Minibinder design against a Rhodobacterales squalene/phytoene synthase family protein

The site on this protein mixes flexible methionines and aromatic rings with charged and amide side chains, spread over helix and loop. A binder has to cover the greasy parts without stranding the polar groups between them away from water.

Target sequence: MSIKPDLRAPLFVLYAFNLEIARAAWASQEPMVGQMRLQFWRDIVTQADENGSARYHEVGRPLAVLIREKRLDTEALDQMITARWWDLNKDGFDAPEAFRAQIEATAGNLMWLSAQALGAGETDRSLAQTWGFAQGLAAWFQAVPELEKRGCRPLYDGRPAAISGLARAALSDLRNTKPPRAPWTMVLRTAWQAEPLLKLAAKEPQRVADGALALSEFHKKRRLFFKALTGRP

Starting minibinder, 87 residues: HRLTKEEMIRELAKVPGASHEKIHEIVQRAREEGWSREEKLREGMKLRKEMLAAVKEVLRAAGLTPENERRVMEGFSEFLDELEAQL

Co-folded model of the target and the binder:
Amino acid sequence: MSIKPDLRAPLFVLYAFNLEIARAAWASQEPMVGQMRLQFWRDIVTQADENGSARYHEVGRPLAVLIREKRLDTEALDQMITARWWDLNKDGFDAPEAFRAQIEATAGNLMWLSAQALGAGETDRSLAQTWGFAQGLAAWFQAVPELEKRGCRPLYDGRPAAISGLARAALSDLRNTKPPRAPWTMVLRTAWQAEPLLKLAAKEPQRVADGALALSEFHKKRRLFFKALTGRP
Amino acid sequence: HRLTKEEMIRELAKVPGASHEKIHEIVQRAREEGWSREEKLREGMKLRKEMLAAVKEVLRAAGLTPENERRVMEGFSEFLDELEAQL
């Protein structure tokens, strides 16, 4: 990740938190234990107190400090946690809105919180969430076979045309953003694969079901080189 | 008075933080007072027994079946193990 060292620590805390809540949802075969583990994190986020229940937790304490120091959006943090109910319940999605909300609550909020930690303001929220959604959708498409193996129904409509439509809509939204020349925008580089993966999913949506949605090593190198050359996210 | 599922979850969620804090205190005392390995294990086991007993009372107040209680206790003990590994 090509982010300056002094900006990496907040991102590591948020990414560690994201891993912790994902683990909480899958760590136990008993759903009630998963609910309790998630509630433990909700309490940490709500209290935001480095001297409270989280003070000896290696992720929880730095998270509480970060929330207070950067005035992080605690509603967004809570939404990241509660979105893991989908993992516990394995209910699937009944409508496009529920599917979109799941990705917004997880990847969208993670990008927004990452942007906040690096100095973004409320006027930047929509842009950060759009980039987070694109990254989240691409990653979700890559995860479909594994989610199905776990007994989940990860798509409300798995037909190629529907997958292609989702990919094209996210690409359109991403293309309509204009990132400012602000330091926080370096966080958008974490989503560098979103556009090429979504283009591939739009053109060849069968790759999602086949577990074949991936970039070649040449494509990865070319895209990273271009972003380094221009200095753009 | 039977606890709702939501009340039970909120009460249970408080225990891991309290347990983690108490284990940290035990570890600090053990270091300062020069406890043997056996003394550390005994105090740790005593605390774990107390924490699990508190969890069990909450589960019974919520009316869980014995089979569900056993499964939840097992999963809860695993979570406490994860938190202890950080110390």

In the starting design, binder helix 1 ran along target Met32, Gln35, Gln39, Phe40 and Tyr56, while helix 3 met target Glu30, Met32, Met36, Arg37, Phe40 and His57. All structures were predicted, and each outcome came from comparing computed interfaces rather than from measurement. Every candidate was built on, and compared with, the working design, the best so far. Edits always refer to the binder.

Candidate 1. R10Y+F76V sharply reduced predicted binding and left no reliable pose. Binder Arg10 in helix 1 had only grazed target Gln39, whereas Phe76 in helix 3 had rested on target Met36. Valine may have been too short to cover that methionine, though the new tyrosine could also have interfered.

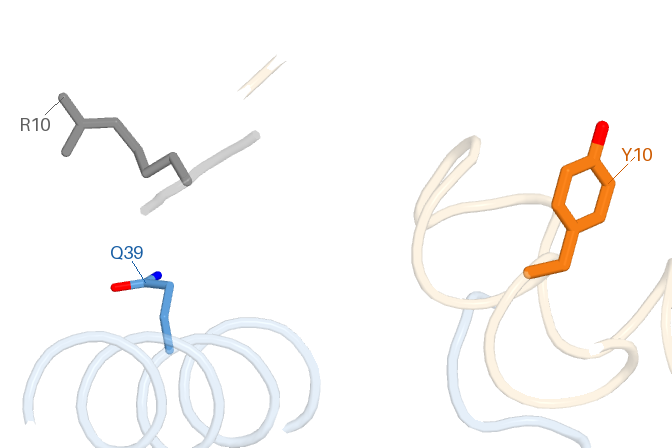
R10Y laid onto the earlier design's pose near target Gln39, with the old side chain gray, the new one orange and target residues blue. Only one of the repeated predictions is pictured each time, with dashes for its possible hydrogen bonds; the text follows the consensus of the predictions, so the two can differ.

Candidate 2. H20Y+E82D ranked higher and became the working design. In helix 1, binder His20 had met only target Tyr56, but Tyr20 also reached target Phe40 and His57. The shorter Asp82 in helix 3 gave up the salt bridge to target Arg37, and binder Phe79 and Gln86 lost contact with target Phe40 and His57, respectively. Broader aromatic packing plausibly outweighed these losses.

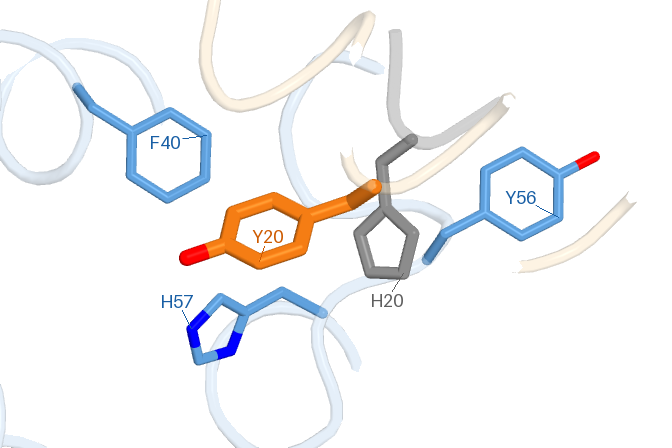
H20Y with target Phe40, Tyr56 and His57.

Candidate 3. For A13Q+F79Y, the predicted effect was strongly negative. Binder Ala13 in helix 1 had sat against target Gln39, and Phe79 in helix 3 had by then only brushed target Arg37. Glutamine may have crowded a close approach, but without a dependable pose the cause stayed uncertain.

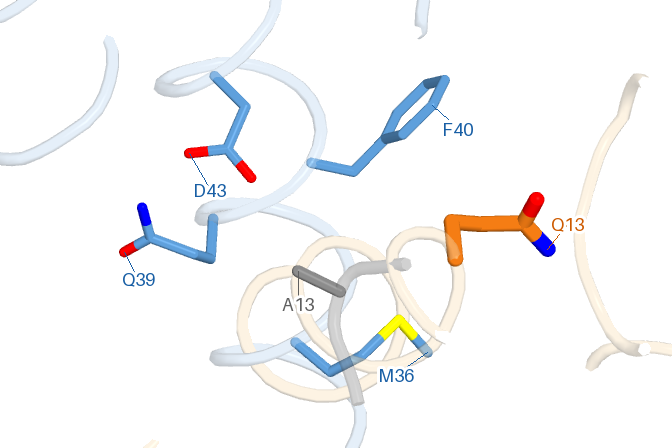
A13Q laid onto the earlier pose, with target Met36, Gln39, Phe40 and Asp43.

Candidate 4. I9L+Y20V ranked far lower, with no credible placement on the target. Binder Ile9 in helix 1 had lain against target Gln35 and Gln39. Leucine changed its branching, while valine removed the ring spanning target Phe40, Tyr56 and His57, probably the greater disruption.

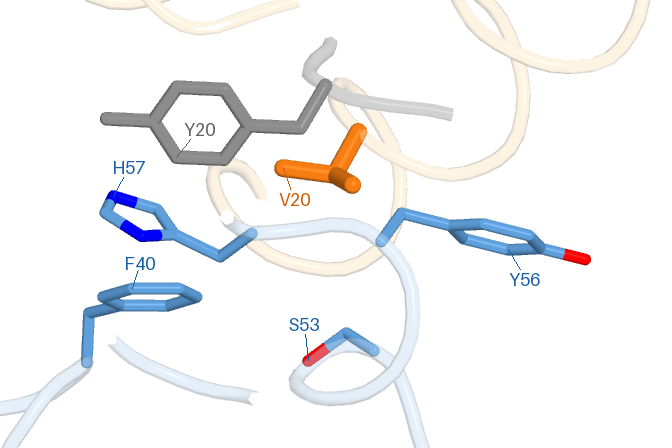
Y20V with target Phe40, Tyr56 and His57.

Candidate 5. A13S+G17F was expected to reduce affinity greatly, and the pose became uncertain. Serine added a hydroxyl beside target Gln39, and phenylalanine put a rigid ring where binder Gly17 in helix 1 had skimmed target Phe40 and Ser53. Either a buried polar group or crowding could have been responsible.

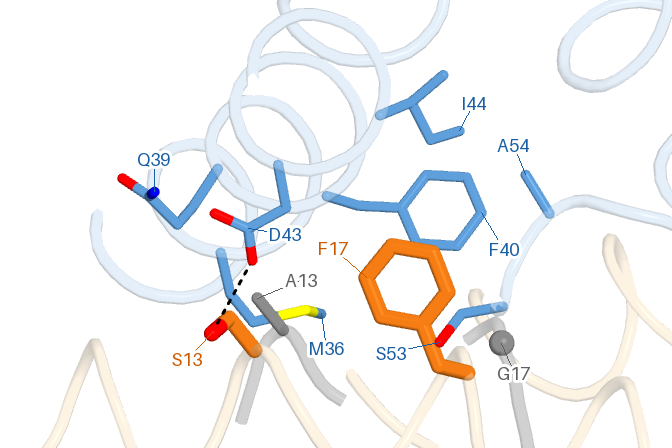
G17F and A13S with target Gln39, Phe40 and Ser53.

Candidate 6. H24D+E78D reduced predicted binding. Binder Asp24 in helix 1 still touched target Tyr56, though a carboxylate probably suited that ring less than histidine had. Shortening binder Glu78 in helix 3 ended its faint contact with target Ala27 and Ser28, and binder loop residue Leu64 left target Met32.

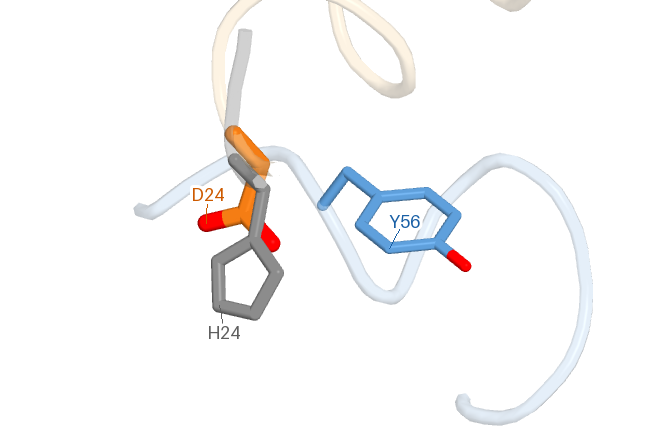
H24D beside target Tyr56.

Candidate 7. G17Y+Y20S ranked much lower and gave no trustworthy pose. The edits moved an aromatic ring one turn along binder helix 1, from its seat on target Phe40, Tyr56 and His57 to a position near target Ser53. The new ring apparently could not stand in for the old.

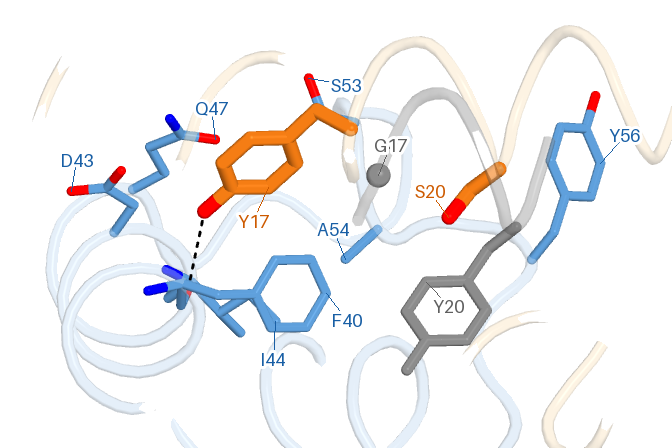
G17Y and Y20S with target Phe40, Ser53 and Tyr56.

Candidate 8. With A13L+H24Q, predicted binding fell steeply and the pose was lost. Leucine added bulk against target Gln39, and glutamine removed the binder ring beside target Tyr56. Serine, glutamine and leucine at binder position 13 had now all fared badly, suggesting a snug fit for alanine, although each had come with another edit.

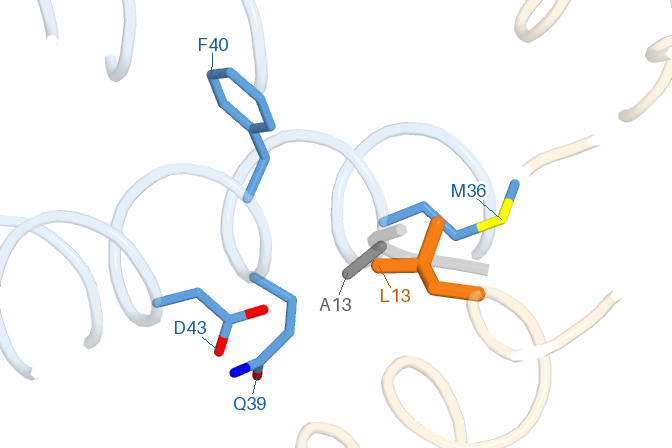
A13L with target Met36, Gln39, Phe40 and Asp43.

Candidate 9. H1S+H24L had a large negative predicted effect, leaving no reliable pose. Binder His1, in the terminal loop, had made no lasting target contact, so suspicion fell on replacing His24. Its flat, polar ring seemed to suit target Tyr56 better than an acid, amide or aliphatic group did.

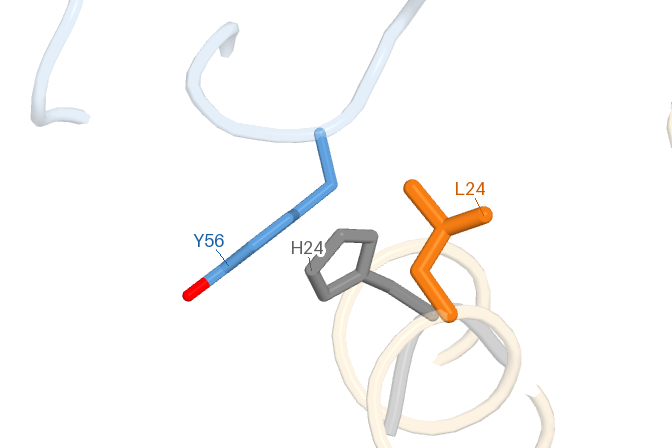
H24L laid onto the earlier pose beside target Tyr56.

Candidate 10. G17M+D82E improved predicted binding and was carried forward. Binder Met17 packed against target Phe40 and Ser53, which glycine had hardly reached, perhaps bending to fit where rigid rings could not. The restored, longer Glu82 formed salt bridges with target Arg23 and Arg37. Either edit could have supplied the gain.

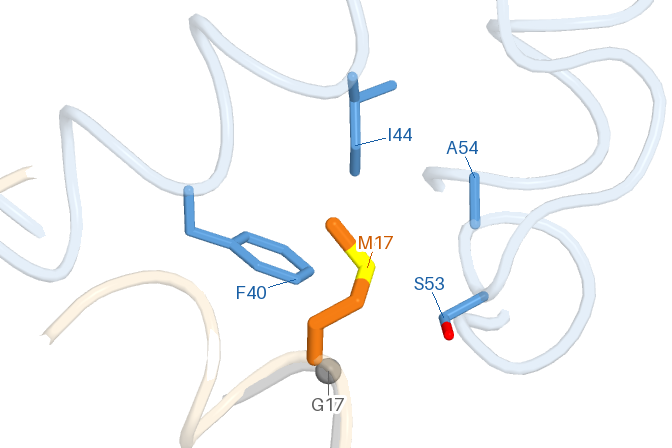
G17M with target Phe40, Ile44, Ser53 and Ala54.

Candidate 11. L12V+L59Y ranked far below the working design, with no settled pose. Binder Leu12 in helix 1 had covered target Met32 and Met36, and Leu59 in helix 2 had just reached Met32. Valine, shorter and less favorable in helices, may have left a gap, or tyrosine may have crowded the patch.

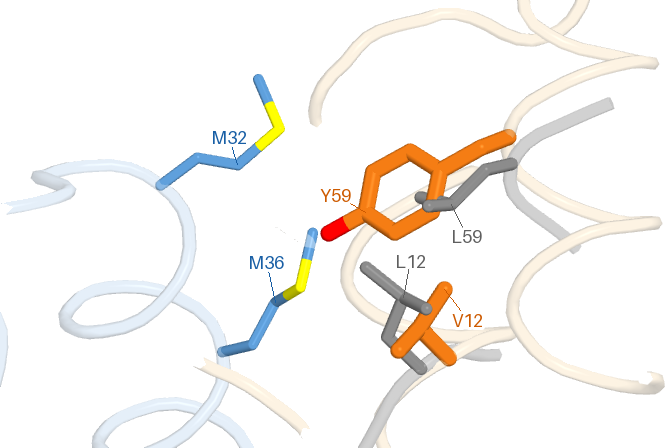
L12V and L59Y with target Met32 and Met36.

Candidate 12. P16Y+Y20H left predicted binding essentially unchanged and was not kept. In helix 1, binder Tyr16 retained proline's contacts with target Met36 and Phe40 and added Arg37, while binder Ile9 gained target Met32. Binder His20 kept target Phe40 but lost Tyr56 and His57. A gain and a loss may have cancelled.

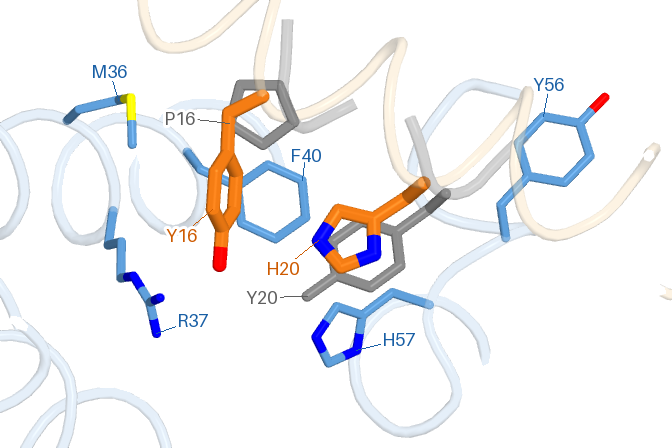
P16Y and Y20H with target Met36, Arg37, Phe40, Tyr56 and His57.

Candidate 13. E21I+R71Q greatly reduced predicted binding. Binder Ile21 in helix 1 stayed against target Tyr56 but could not make glutamate's hydrogen bond to target Ser53. In helix 3, Gln71 grazed target Glu30 as arginine had, but without the complementary charge. These polar losses may have mattered, and new packing between binder Phe76 and target Val33 did not compensate.

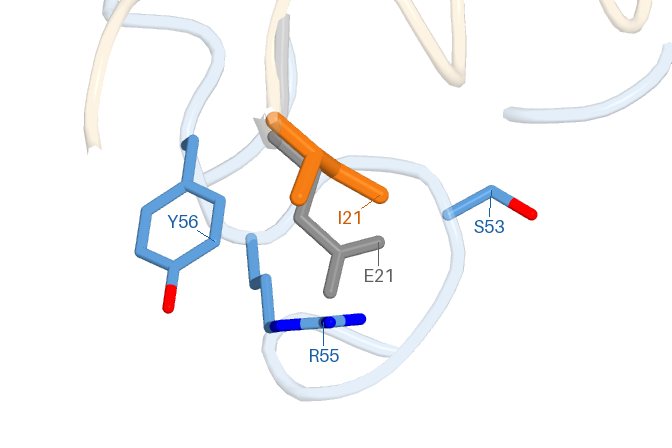
E21I with target Ser53, Arg55 and Tyr56.

Candidate 14. Y20D+E82D ranked far lower, and the pose shifted. Binder Asp20 scarcely reached target Tyr56, and Asp82 lost its bridges to target Arg23 and Arg37. Binder Pro16 left target Met36 and Met17 left target Phe40 and Ser53, while helix 3 picked up target Ala27 and Val33. Since Asp82 had been tolerated in candidate 2, replacing the ring with a charge was the likelier cause.

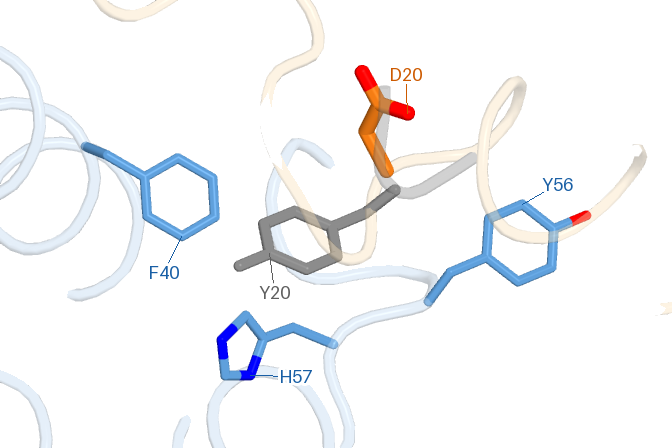
Y20D with target Phe40, Tyr56 and His57.

Candidate 15. The predicted effect of M8V+R10T was negative. Binder Val8 still met target Met32, but Thr10 lost arginine's light touch on target Gln39. Binder Met17 came off target Phe40, while Phe76 gained target Val33. Two short, beta-branched residues may have made helix 1 less stable or less well fitted.

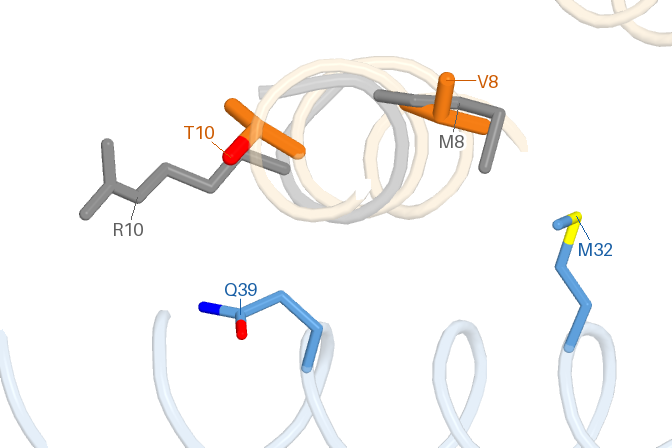
M8V and R10T with target Met32 and Gln39.

Candidate 16. L12Y+G75M was expected to reduce affinity severely, and no convincing pose emerged. Tyrosine replaced the binder leucine on target Met32 and Met36, and methionine added bulk where Gly75 in helix 3 had passed close to target Ser28 and Val33. Either could have pushed the surfaces apart.

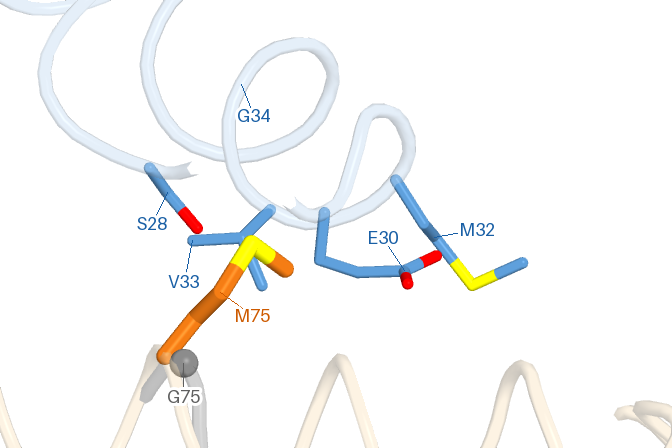
G75M laid onto the earlier pose, with target Ser28, Glu30, Met32 and Val33.

Candidate 17. P16Y+M17G was expected to enhance affinity and became the working design. Binder Tyr16 packed against target Met36, Arg37 and Phe40 and hydrogen-bonded to Arg37, and binder Ile9 gained target Met32. Binder Gly17 only brushed target Phe40, and Glu82 lost its bridge to target Arg37. Unlike candidate 12, this one kept Tyr20, so the two tyrosines may have worked together, perhaps with glycine making room.

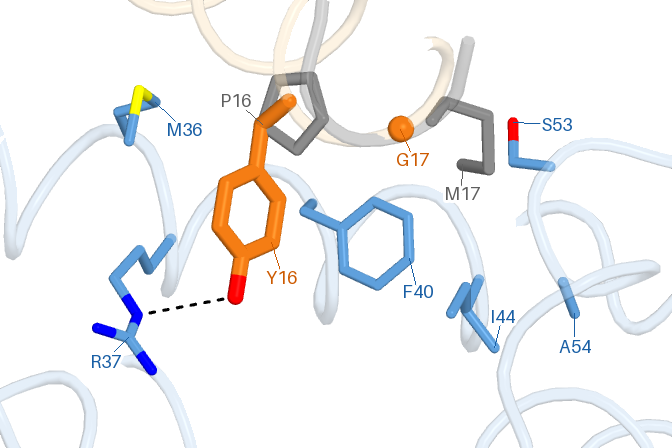
P16Y and M17G with target Met36, Arg37, Phe40 and Ser53.

Candidate 18. R42Q+F79W made no appreciable difference to predicted binding and was not kept. Neither binder position, 42 in helix 2 or 79 in helix 3, held a persistent target contact before or after, which probably explained the tolerance.

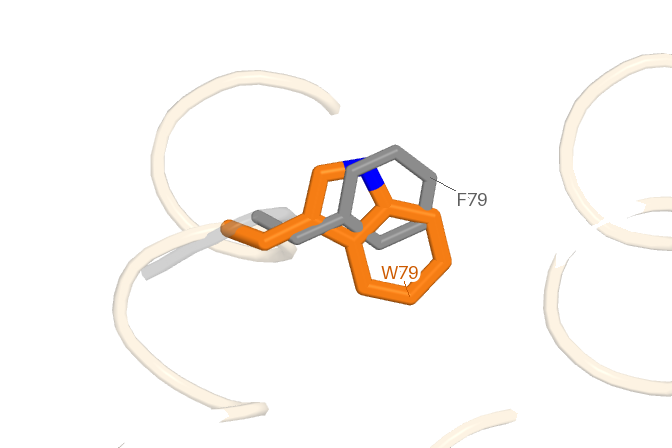
F79W, with no target residue close enough to be drawn.

The best design overall was candidate 17, which ranked far above the start and had a confidently predicted interface. Positions 17 and 82 had returned to their original residues, leaving P16Y+H20Y as the net change.

Final sequence: HRLTKEEMIRELAKVYGASYEKIHEIVQRAREEGWSREEKLREGMKLRKEMLAAVKEVLRAAGLTPENERRVMEGFSEFLDELEAQL

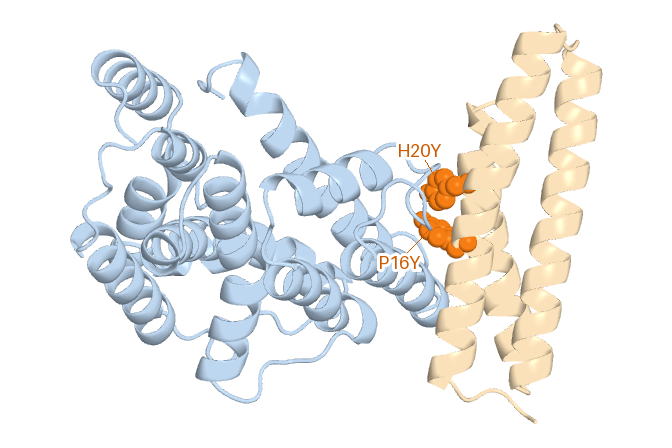
The final complex, with the target pale blue, the binder pale orange and side chains that differ from the start as orange spheres.

The predictions favored an interface carried mainly by binder helix 1, with tyrosine at 16 against target Met36, Arg37 and Phe40, tyrosine at 20 against target Tyr56 and His57, and His24 beside that same Tyr56. They also favored keeping the nonpolar cover that binder Met8, Ile9, Leu12, Leu64, Val72 and Phe76 gave target Met32 and Met36. Alanine suited binder position 13, and glycine or flexible methionine suited 17. At the edges, the preferred design retained binder Glu21 by target Tyr56 and binder Arg71 in a salt bridge with target Glu30, while the bridge from binder Glu82 to target Arg37 appeared dispensable.

The predictions disfavored small or acidic residues at binder position 20, rings at 17, replacements for Leu12, Ala13 or His24, and valine at 8 or 76. Because every candidate paired two edits, these cautions rested on patterns across candidates, or on a single pair, rather than on isolated effects.